Shaping a nanobody against a DUF4258 protein

An arginine in a loop, with a long side chain and a flat, positively charged tip, is the most distinctive residue of this site. The target is a bacterial DUF4258 domain-containing protein, and the site spans loop, helix and strand residues.

Target sequence: MHNGNTQGNGNEPHQPEPITEYRLTLHAARQMAERRIREGDVTQVLAQPEQIELVLPTRWVYQSRFALGEPPKTYLIRVFVDIDEKPPAVVTVIRTSNIKKYWRDV

Starting nanobody: QVQLQESGGGLVQAGGSLRLSCAASGSTFGIDQMGWYRQAPGKQREFVAISAGGYPVYAGSVKGRFTISRDNAKNTVYLQMNSLEPEDTAVYYCNVFSDYRDYWGQGTQVTVSA

Predicted complex (target, then binder):
């Protein structure tokens, strides 16, 4: 009858916390180099994500919008992270101008 | 805003080694990636190696022979080139990626004689 031990239990998937310590997989580092994605932006997305979305049981995407270039254009940086690794492992990074495809209106 | 100074090029016989250096100065706080490209006569500039977040990435043609390293305190990137072949002859360009902008050195000639 007291339900203090059921807070958050069974009524929602638990979104992972912001990430301040992580490692890059070799694949992710290569993608970042080839696609010219700043690690500083990846760090910012993980530490202060605008949105977090479940992709696989232990893989989440952290994403945020950035204004880049001159004149500025809005891009979405999507950081795919395996949260069952210690530290969490960045496995893929994508930058896209196709915001509407991936952005959730909340 | 980033100035680049390359050094270490020269003439070497096949099988030999050279070490390239590139020091960045100026507005260096935004430096993210540092690396090397090369251009042989009559060819397009091609990727050689880059250090991104401390992780090296190599072109297939140089993997196992070249090693990139970086001294962040000095904003300097190195390319150790071993087992050099005549096909490695090119102008080698330092590249710095900072704040979503590419900066290029003036290049250093590497010539590998048979």
């Amino acid at each position: 009858m007291h339900n203090g031990n059921t807070q958050g239990n069974g009524n929602e998937p638990h979104q992972p916390e912001p990430i301040t310590e992580y490692r890059l997989t070799l694949h992710a580092a290569r993608q970042m180099a080839e696609r010219r994605i700043r690690e500083g932006d990846v760090t910012q997305v993980l530490a202060q994500p605008e949105q977090i979305e479940l992709v696989l049981p232990t893989r989440w995407v952290y994403q945020s919008r950035f204004a880049l270039g001159e004149p500025p254009k809005t891009y979405l940086i999507r950081v795919f992270v395996d949260i069952d690794e210690k530290p969490p492992a960045v496995v893929t990074v994508i930058r896209t101008s196709n915001i509407k495809k991936y952005w959730r209106d909340v | 805003q980033v100035q680049l100074q390359e050094s270490g090029g020269g003439l070497v016989q096949a099988g030999g080694s050279l070490r390239l250096s590139c020091a960045a100065s100026g507005s260096t706080f935004g430096i993210d990636q540092m690396g090397w490209y090369r251009q042989a006569p009559g060819k397009q500039r091609e990727f050689v190696a880059i250090s991104a977040g401390g992780y090296p990435v190599y072109a297939g043609s140089v993997k196992g022979r070249f090693t990139i390293s970086r001294d962040n305190a000095k904003n300097t990137v190195y390319l150790q080139m071993n087992s050099l072949e005549p096909e490695d002859t090119a102008v080698y360009y330092c590249n710095v990626f900072s704040d979503y902008r590419d900066y290029w050195g003036q290049g250093t000639q590497v010539t590998v004689s048979a």

All structures and outcomes here are computed: a structure prediction, not an experiment, settles each comparison. Numbering runs sequentially along each chain rather than following an antibody scheme. Every substitution is in the nanobody, whose binding loops are CDR1, CDR2 and CDR3. Each mutant is built on the running best and compared with it. The starting design holds that role first, although it cannot be placed reliably on the target.

1. What happens with F to D at position 97 and D to N at position 99? Both lie in CDR3, and neither original residue has known contacts. Result: The mutant comes out behind in the prediction and is dropped. It trades an aromatic ring for an acid and neutralizes a nearby charge, but its position is uncertain too, so no contact explains the outcome.

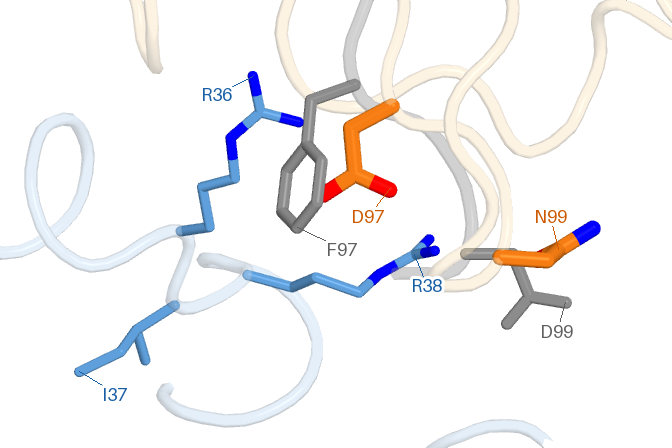
F to D at position 97 and D to N at position 99 near target R36, I37 and R38, with old side chains gray, new ones orange and target residues blue. Dashes in these pictures mark polar contacts in a single prediction; the description keeps to bonds found in a majority of the models.

2. How does CDR1 take D to L at position 32 with Q to M at position 33? The partners of these polar residues are unknown. Result: The pair is expected to hurt. The loop becomes more hydrophobic without settling convincingly on the target, and the effects of the two substitutions cannot be separated.

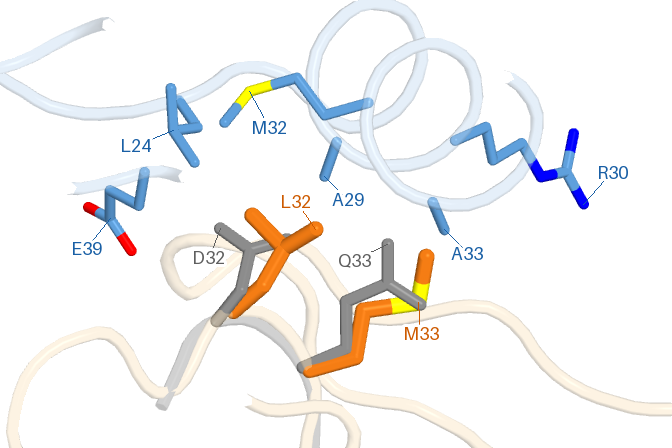
D to L at position 32 and Q to M at position 33 near target A29, M32 and A33, with the old binder laid onto the new pose.

3. What about D to E at position 32 in CDR1 and I to V at position 50 in CDR2? Neither original side chain has an established contact. Result: The prediction puts this mutant behind. Lengthening an acid and shortening a hydrophobic side chain are conservative changes, and with the placement still unresolved, their cost is unexplained.

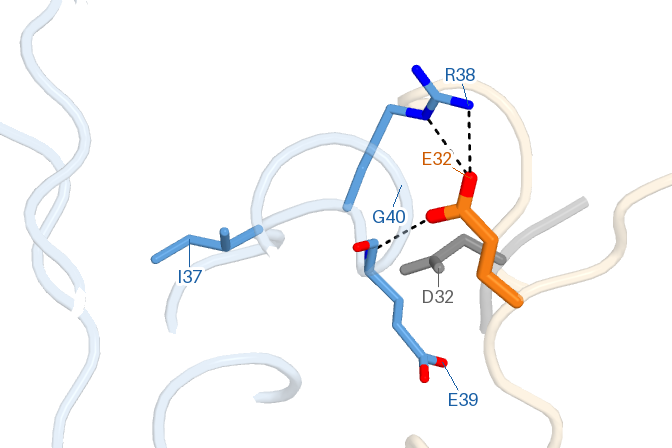
D to E at position 32 near target I37, R38, E39 and G40.

4. How does D to E at position 32 fare alongside F to Q at position 97? What these CDR1 and CDR3 residues touch is undetermined. Result: The combination is expected to hurt, and no dependable complex emerges. As in mutant 1, a polar group replaces the ring of F97, though in neither case is that the only change.

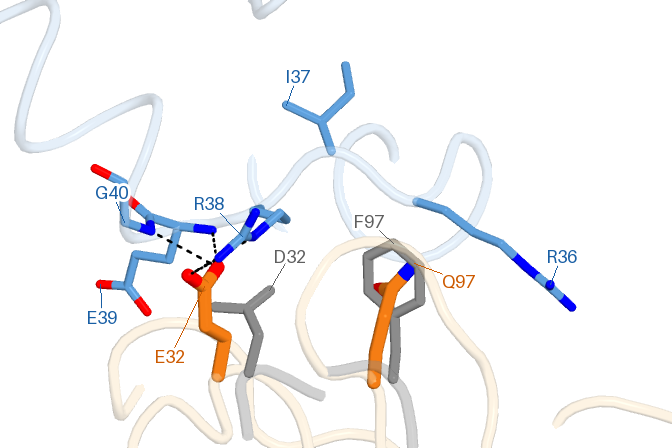
D to E at position 32 and F to Q at position 97 near target R36, R38 and E39.

5. What follows from Y to R at position 58 in CDR2 and Y to F at position 100 in CDR3? Neither tyrosine has an identifiable partner. Result: This mutant falls behind in the prediction. It adds a positive charge and removes a hydroxyl from CDR3, but its placement is too doubtful to show which matters.

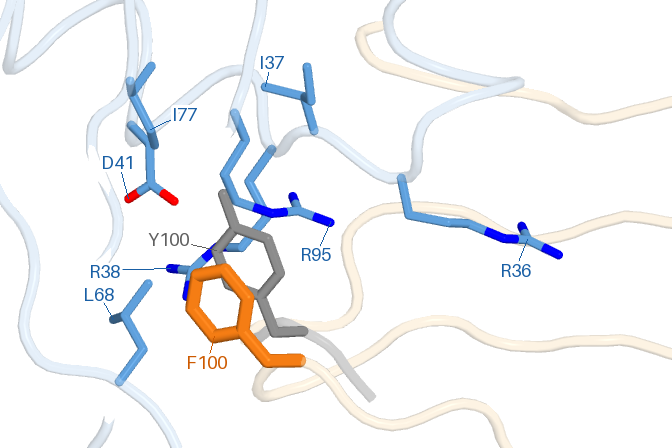
Y to F at position 100 near target R38, D41 and L68.

6. How does CDR2 respond to Y to L at position 55 and V to R at position 57? The contacts of both original residues are unknown. Result: Together the substitutions are expected to hurt. A ring becomes a branched aliphatic group and a small hydrophobic side chain becomes long and charged, with no trustworthy structure to tell their effects apart.

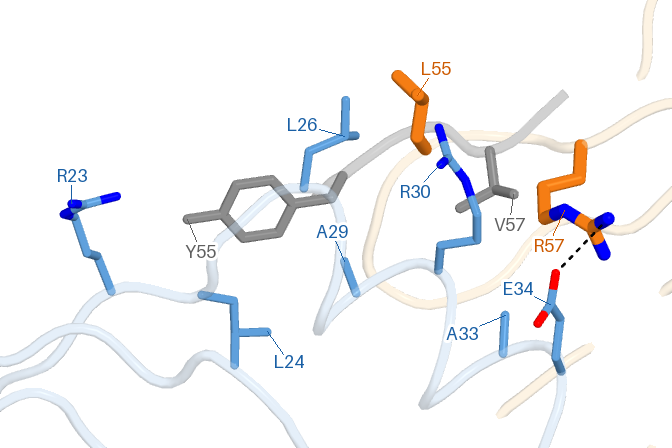
Y to L at position 55 and V to R at position 57 near target L24, L26, A29 and R30.

7. What comes of D to L at position 32 in CDR1 and D to A at position 99 in CDR3? Neither aspartate has a defined partner. Result: The mutant comes out behind in the prediction. Losing negative charge could be costly against an arginine-rich site, but that is conjecture, since this complex is also uncertain.

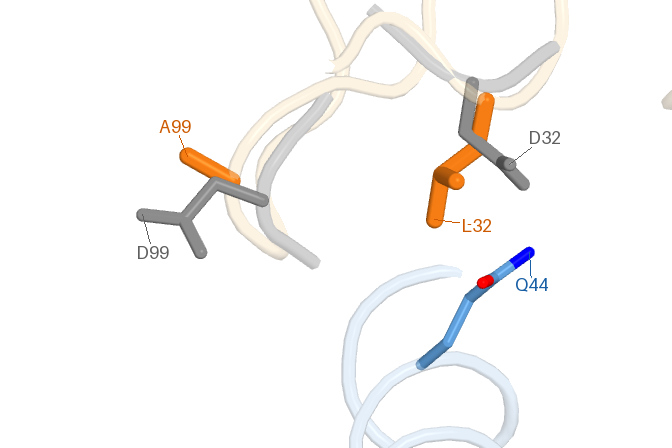
D to L at position 32 and D to A at position 99, with target Q44 drawn and the old binder laid onto the new pose.

8. What is the effect of G to A at position 53 in CDR2 with Y to I at position 100 in CDR3? Neither old residue can be assigned a contact. Result: They are expected to hurt, so the starting design remains the running best. Alanine restricts the backbone more than glycine, and isoleucine lacks tyrosine's ring and hydroxyl, but no reliable structure links either to the outcome.

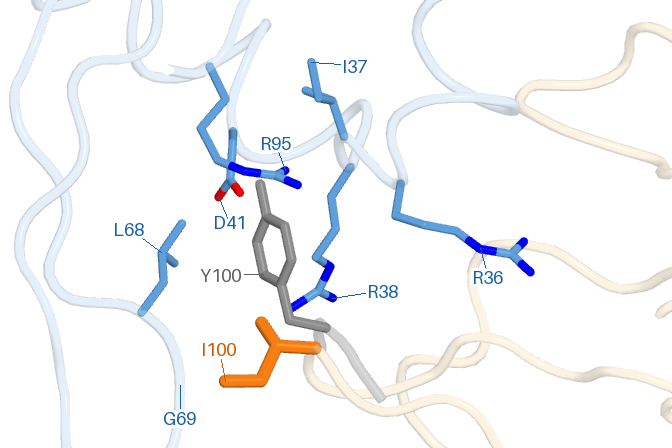
Y to I at position 100 near target R38, D41 and L68.

9. How do G to S at position 30 and Q to M at position 33 fare? Both are in CDR1, with no known contacts beforehand. Result: The mutant comes out ahead in the prediction and becomes the running best, carrying both substitutions forward. It has a credible position on the target, with the binder's M33 resting against target A33 and R36, while S30 makes no consistent contact. Flexible, nonpolar methionine plausibly suits the alanine's methyl group and the arginine's hydrocarbon stem. Yet mutant 2 also contains M33 and falls behind, so its partner substitution appears to matter, and methionine cannot take sole credit.

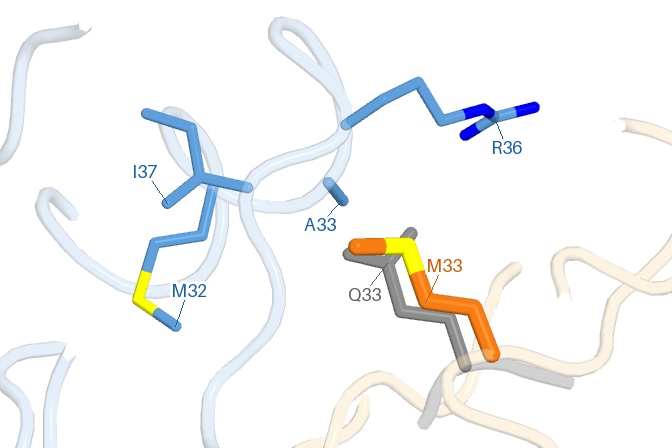
Q to M at position 33 near target M32, A33, R36 and I37.

10. What happens with I to Q at position 50 and F to Q at position 97? I50 in CDR2 only grazes target A33 and R36, while F97 in CDR3 lies against R36. Result: The pair is expected to hurt badly and is discarded. The nanobody no longer docks reliably. Glutamine probably cannot replace the broad face that a ring offers arginine, although the change at position 50 may contribute.

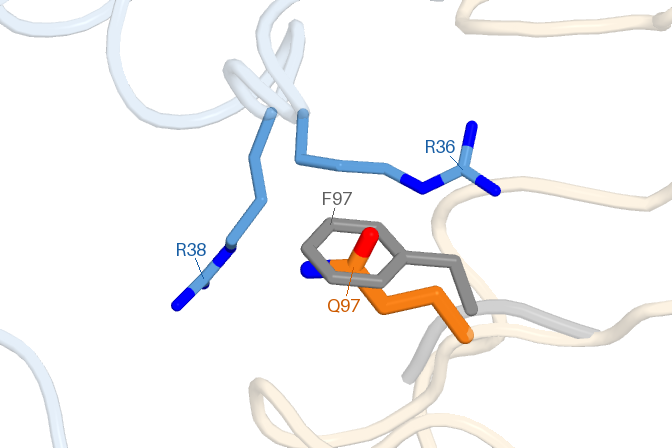
F to Q at position 97 near target R36 and R38, with the mutant laid onto the earlier design's pose.

11. What about Y to L at position 55 and S to K at position 98? Y55 in CDR2 sits against target L24 and A29, and S98 in CDR3 has no lasting contact. Result: This mutant comes out far ahead in the prediction and takes over as the running best, with both substitutions kept. L55 retains the tyrosine's partners and adds target L26, while K98 stays free of regular contact. Elsewhere, the binder's M33 shifts from target R36 to M32, and its Y100 gains a hydrogen bond to the backbone of target R38. Leucine likely fits the aliphatic patch better than tyrosine, though a contribution from K98 cannot be excluded. Mutant 6 also has L55, but with R57 and the original CDR1, so the benefit seems to depend on context.

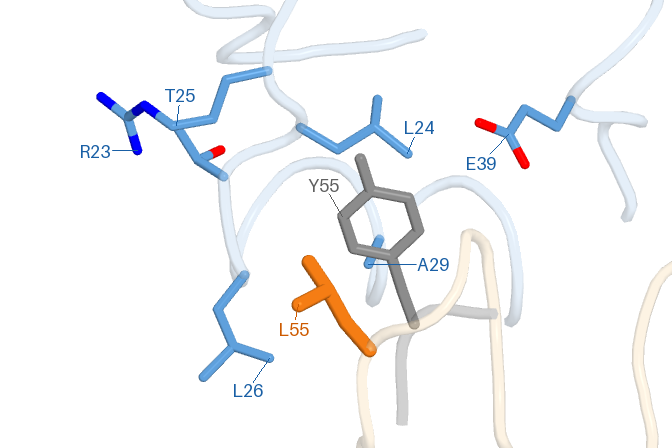
Y to L at position 55 near target L24, L26 and A29.

12. What do M to P at position 33 and Y to F at position 100 do? M33 in CDR1 nestles against target M32 and A33. Y100 in CDR3 contacts target R38, D41 and L68, hydrogen bonding to D41 and the R38 backbone. Result: The prediction leaves this mutant far behind, with no dependable placement. Proline lacks methionine's reach and constrains the backbone, while phenylalanine has no hydroxyl for hydrogen bonding. Either could account for the loss.

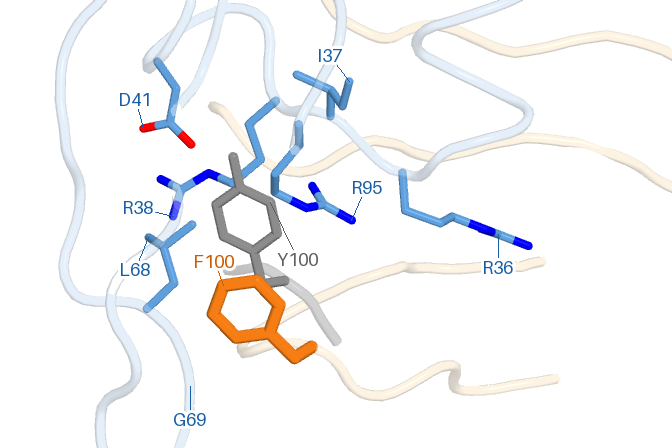
Y to F at position 100 near target R38, D41 and L68.

13. How does the design take D to S at position 32 and Y to E at position 100? D32 in CDR1 leans on target R38, and Y100 in CDR3 lies against target R38, D41 and L68, with hydrogen bonds to D41 and the R38 backbone. Result: The substitutions are expected to hurt greatly, and the docking becomes uncertain. Serine removes a negative charge beside R38, while glutamate gives up the ring and may be repelled by D41. Both are plausible causes.

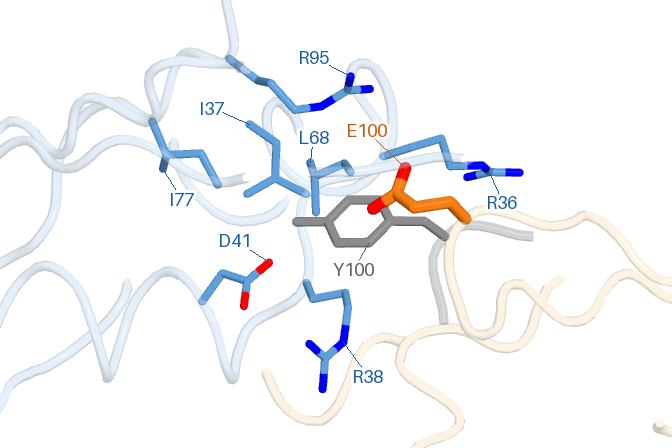
Y to E at position 100 near target R38, D41 and L68, with the mutant laid onto the earlier design's pose.

14. What follows from N to K at position 95 and D to G at position 102? Both CDR3 residues engage target R36, N95 through a hydrogen bond and D102 through a salt bridge. Result: The mutant comes out far behind in the prediction and loses its defined position. The likely reason is that the arginine's surroundings turn unfavorable: its acidic partner disappears, and a positive charge replaces a hydrogen bond acceptor.

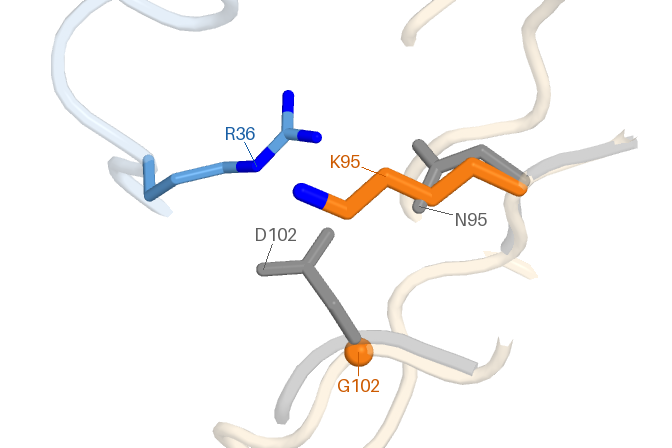
N to K at position 95 and D to G at position 102 near target R36, with the mutant laid onto the earlier design's pose.

15. How do V to Q at position 57 and F to D at position 97 fare? V57 in CDR2 touches target A29 and R30, and F97 in CDR3 rests against target R36 and R38. Result: They are expected to hurt severely, and no reliable complex remains. Both replace nonpolar surface with polar groups. An acid might seem a natural partner for arginines, but here it apparently fails to make up for the lost packing.

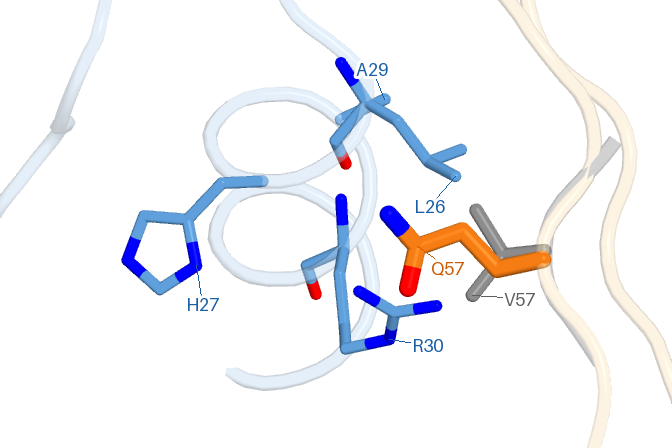
V to Q at position 57 near target L26, A29 and R30, with the mutant laid onto the earlier design's pose.

16. What comes of G to F at position 53 and N to H at position 95? G53 in CDR2 just brushes target L24 and E39, while N95 in CDR3 hydrogen bonds to target R36. Result: This mutant lands far behind in the prediction, its placement unresolved. Phenylalanine may crowd a spot that leaves room only for glycine, and histidine may not reproduce asparagine's hydrogen bond geometry.

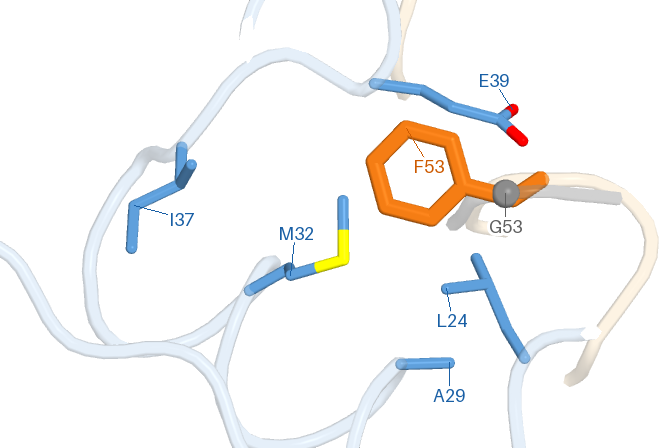
G to F at position 53 near target L24, A29 and E39.

17. What happens with Y to F at position 58 and F to Y at position 97? Y58 in CDR2 has marginal contact with target R30, and F97 in CDR3 lies against target R36 and R38. Result: The exchange is expected to hurt and is not kept, although the nanobody stays docked. F58 forms a backbone hydrogen bond to R30. Y97 still touches R36 and hydrogen bonds to its backbone, but loses R38. The binder's I50 now rests on target A33, and its Y100 trades the hydrogen bond to the R38 backbone for one to that residue's side chain. The new bonds may not repay the disturbance around R38, though the contacts do not settle the cause.

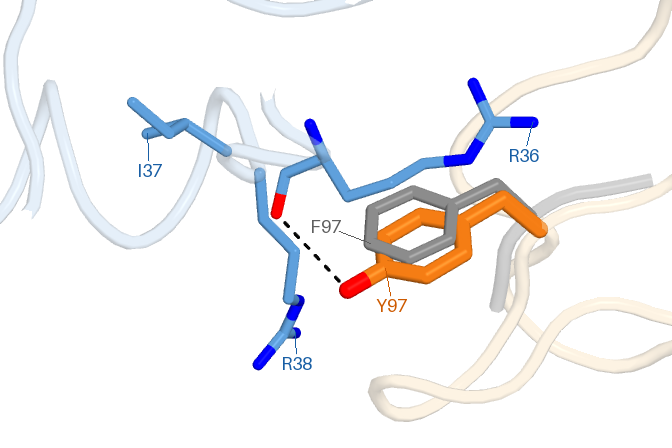
F to Y at position 97 near target R36, I37 and R38.

The best design overall is mutant 11, which carries G to S at position 30, Q to M at position 33, Y to L at position 55 and S to K at position 98. It comes out far ahead of the start in the prediction, with a moderately confident interface.

Final nanobody: QVQLQESGGGLVQAGGSLRLSCAASGSTFSIDMMGWYRQAPGKQREFVAISAGGLPVYAGSVKGRFTISRDNAKNTVYLQMNSLEPEDTAVYYCNVFKDYRDYWGQGTQVTVSA

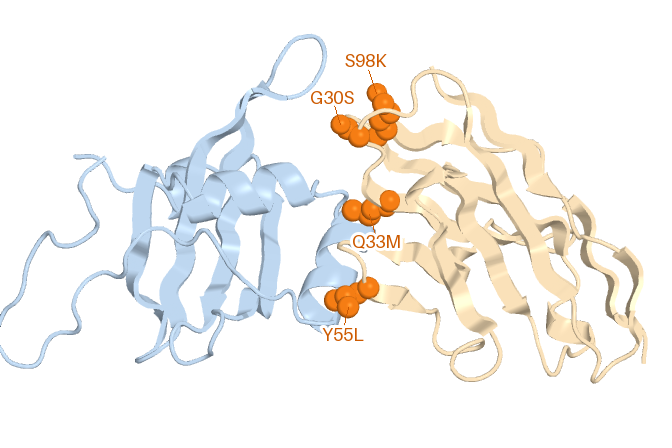
The whole final complex, with the target pale blue, the binder pale orange and side chains that differ from the start as orange spheres.

What does this target want from a binder? Substitutions come in pairs throughout, so preferences at single positions are inferences. Around target R36, the predictions favor hydrogen bonding from the binder's N95 and framework Y37, a salt bridge from D102, and the ring of F97. That ring also meets target R38, as does the binder's D32. At position 100 they favor tyrosine, whose ring and hydrogen bonding suit target R38, D41 and L68.

The rest of the interface appears to want nonpolar, nonaromatic side chains: methionine at position 33 against target M32 and A33, leucine at 55 against target L24, L26 and A29, and valine at 57 against target A29 and R30. The binder's S30 and K98 belong to the favored design but have no steady contact.

The predictions disfavor mutants that put polar side chains at 57 or 97, proline at 33, or anything larger than glycine at 53, and those that replace D32, N95, Y100 or D102. They favor keeping the partners of the target's arginines intact while fitting aliphatic side chains to the neighboring hydrophobic patch.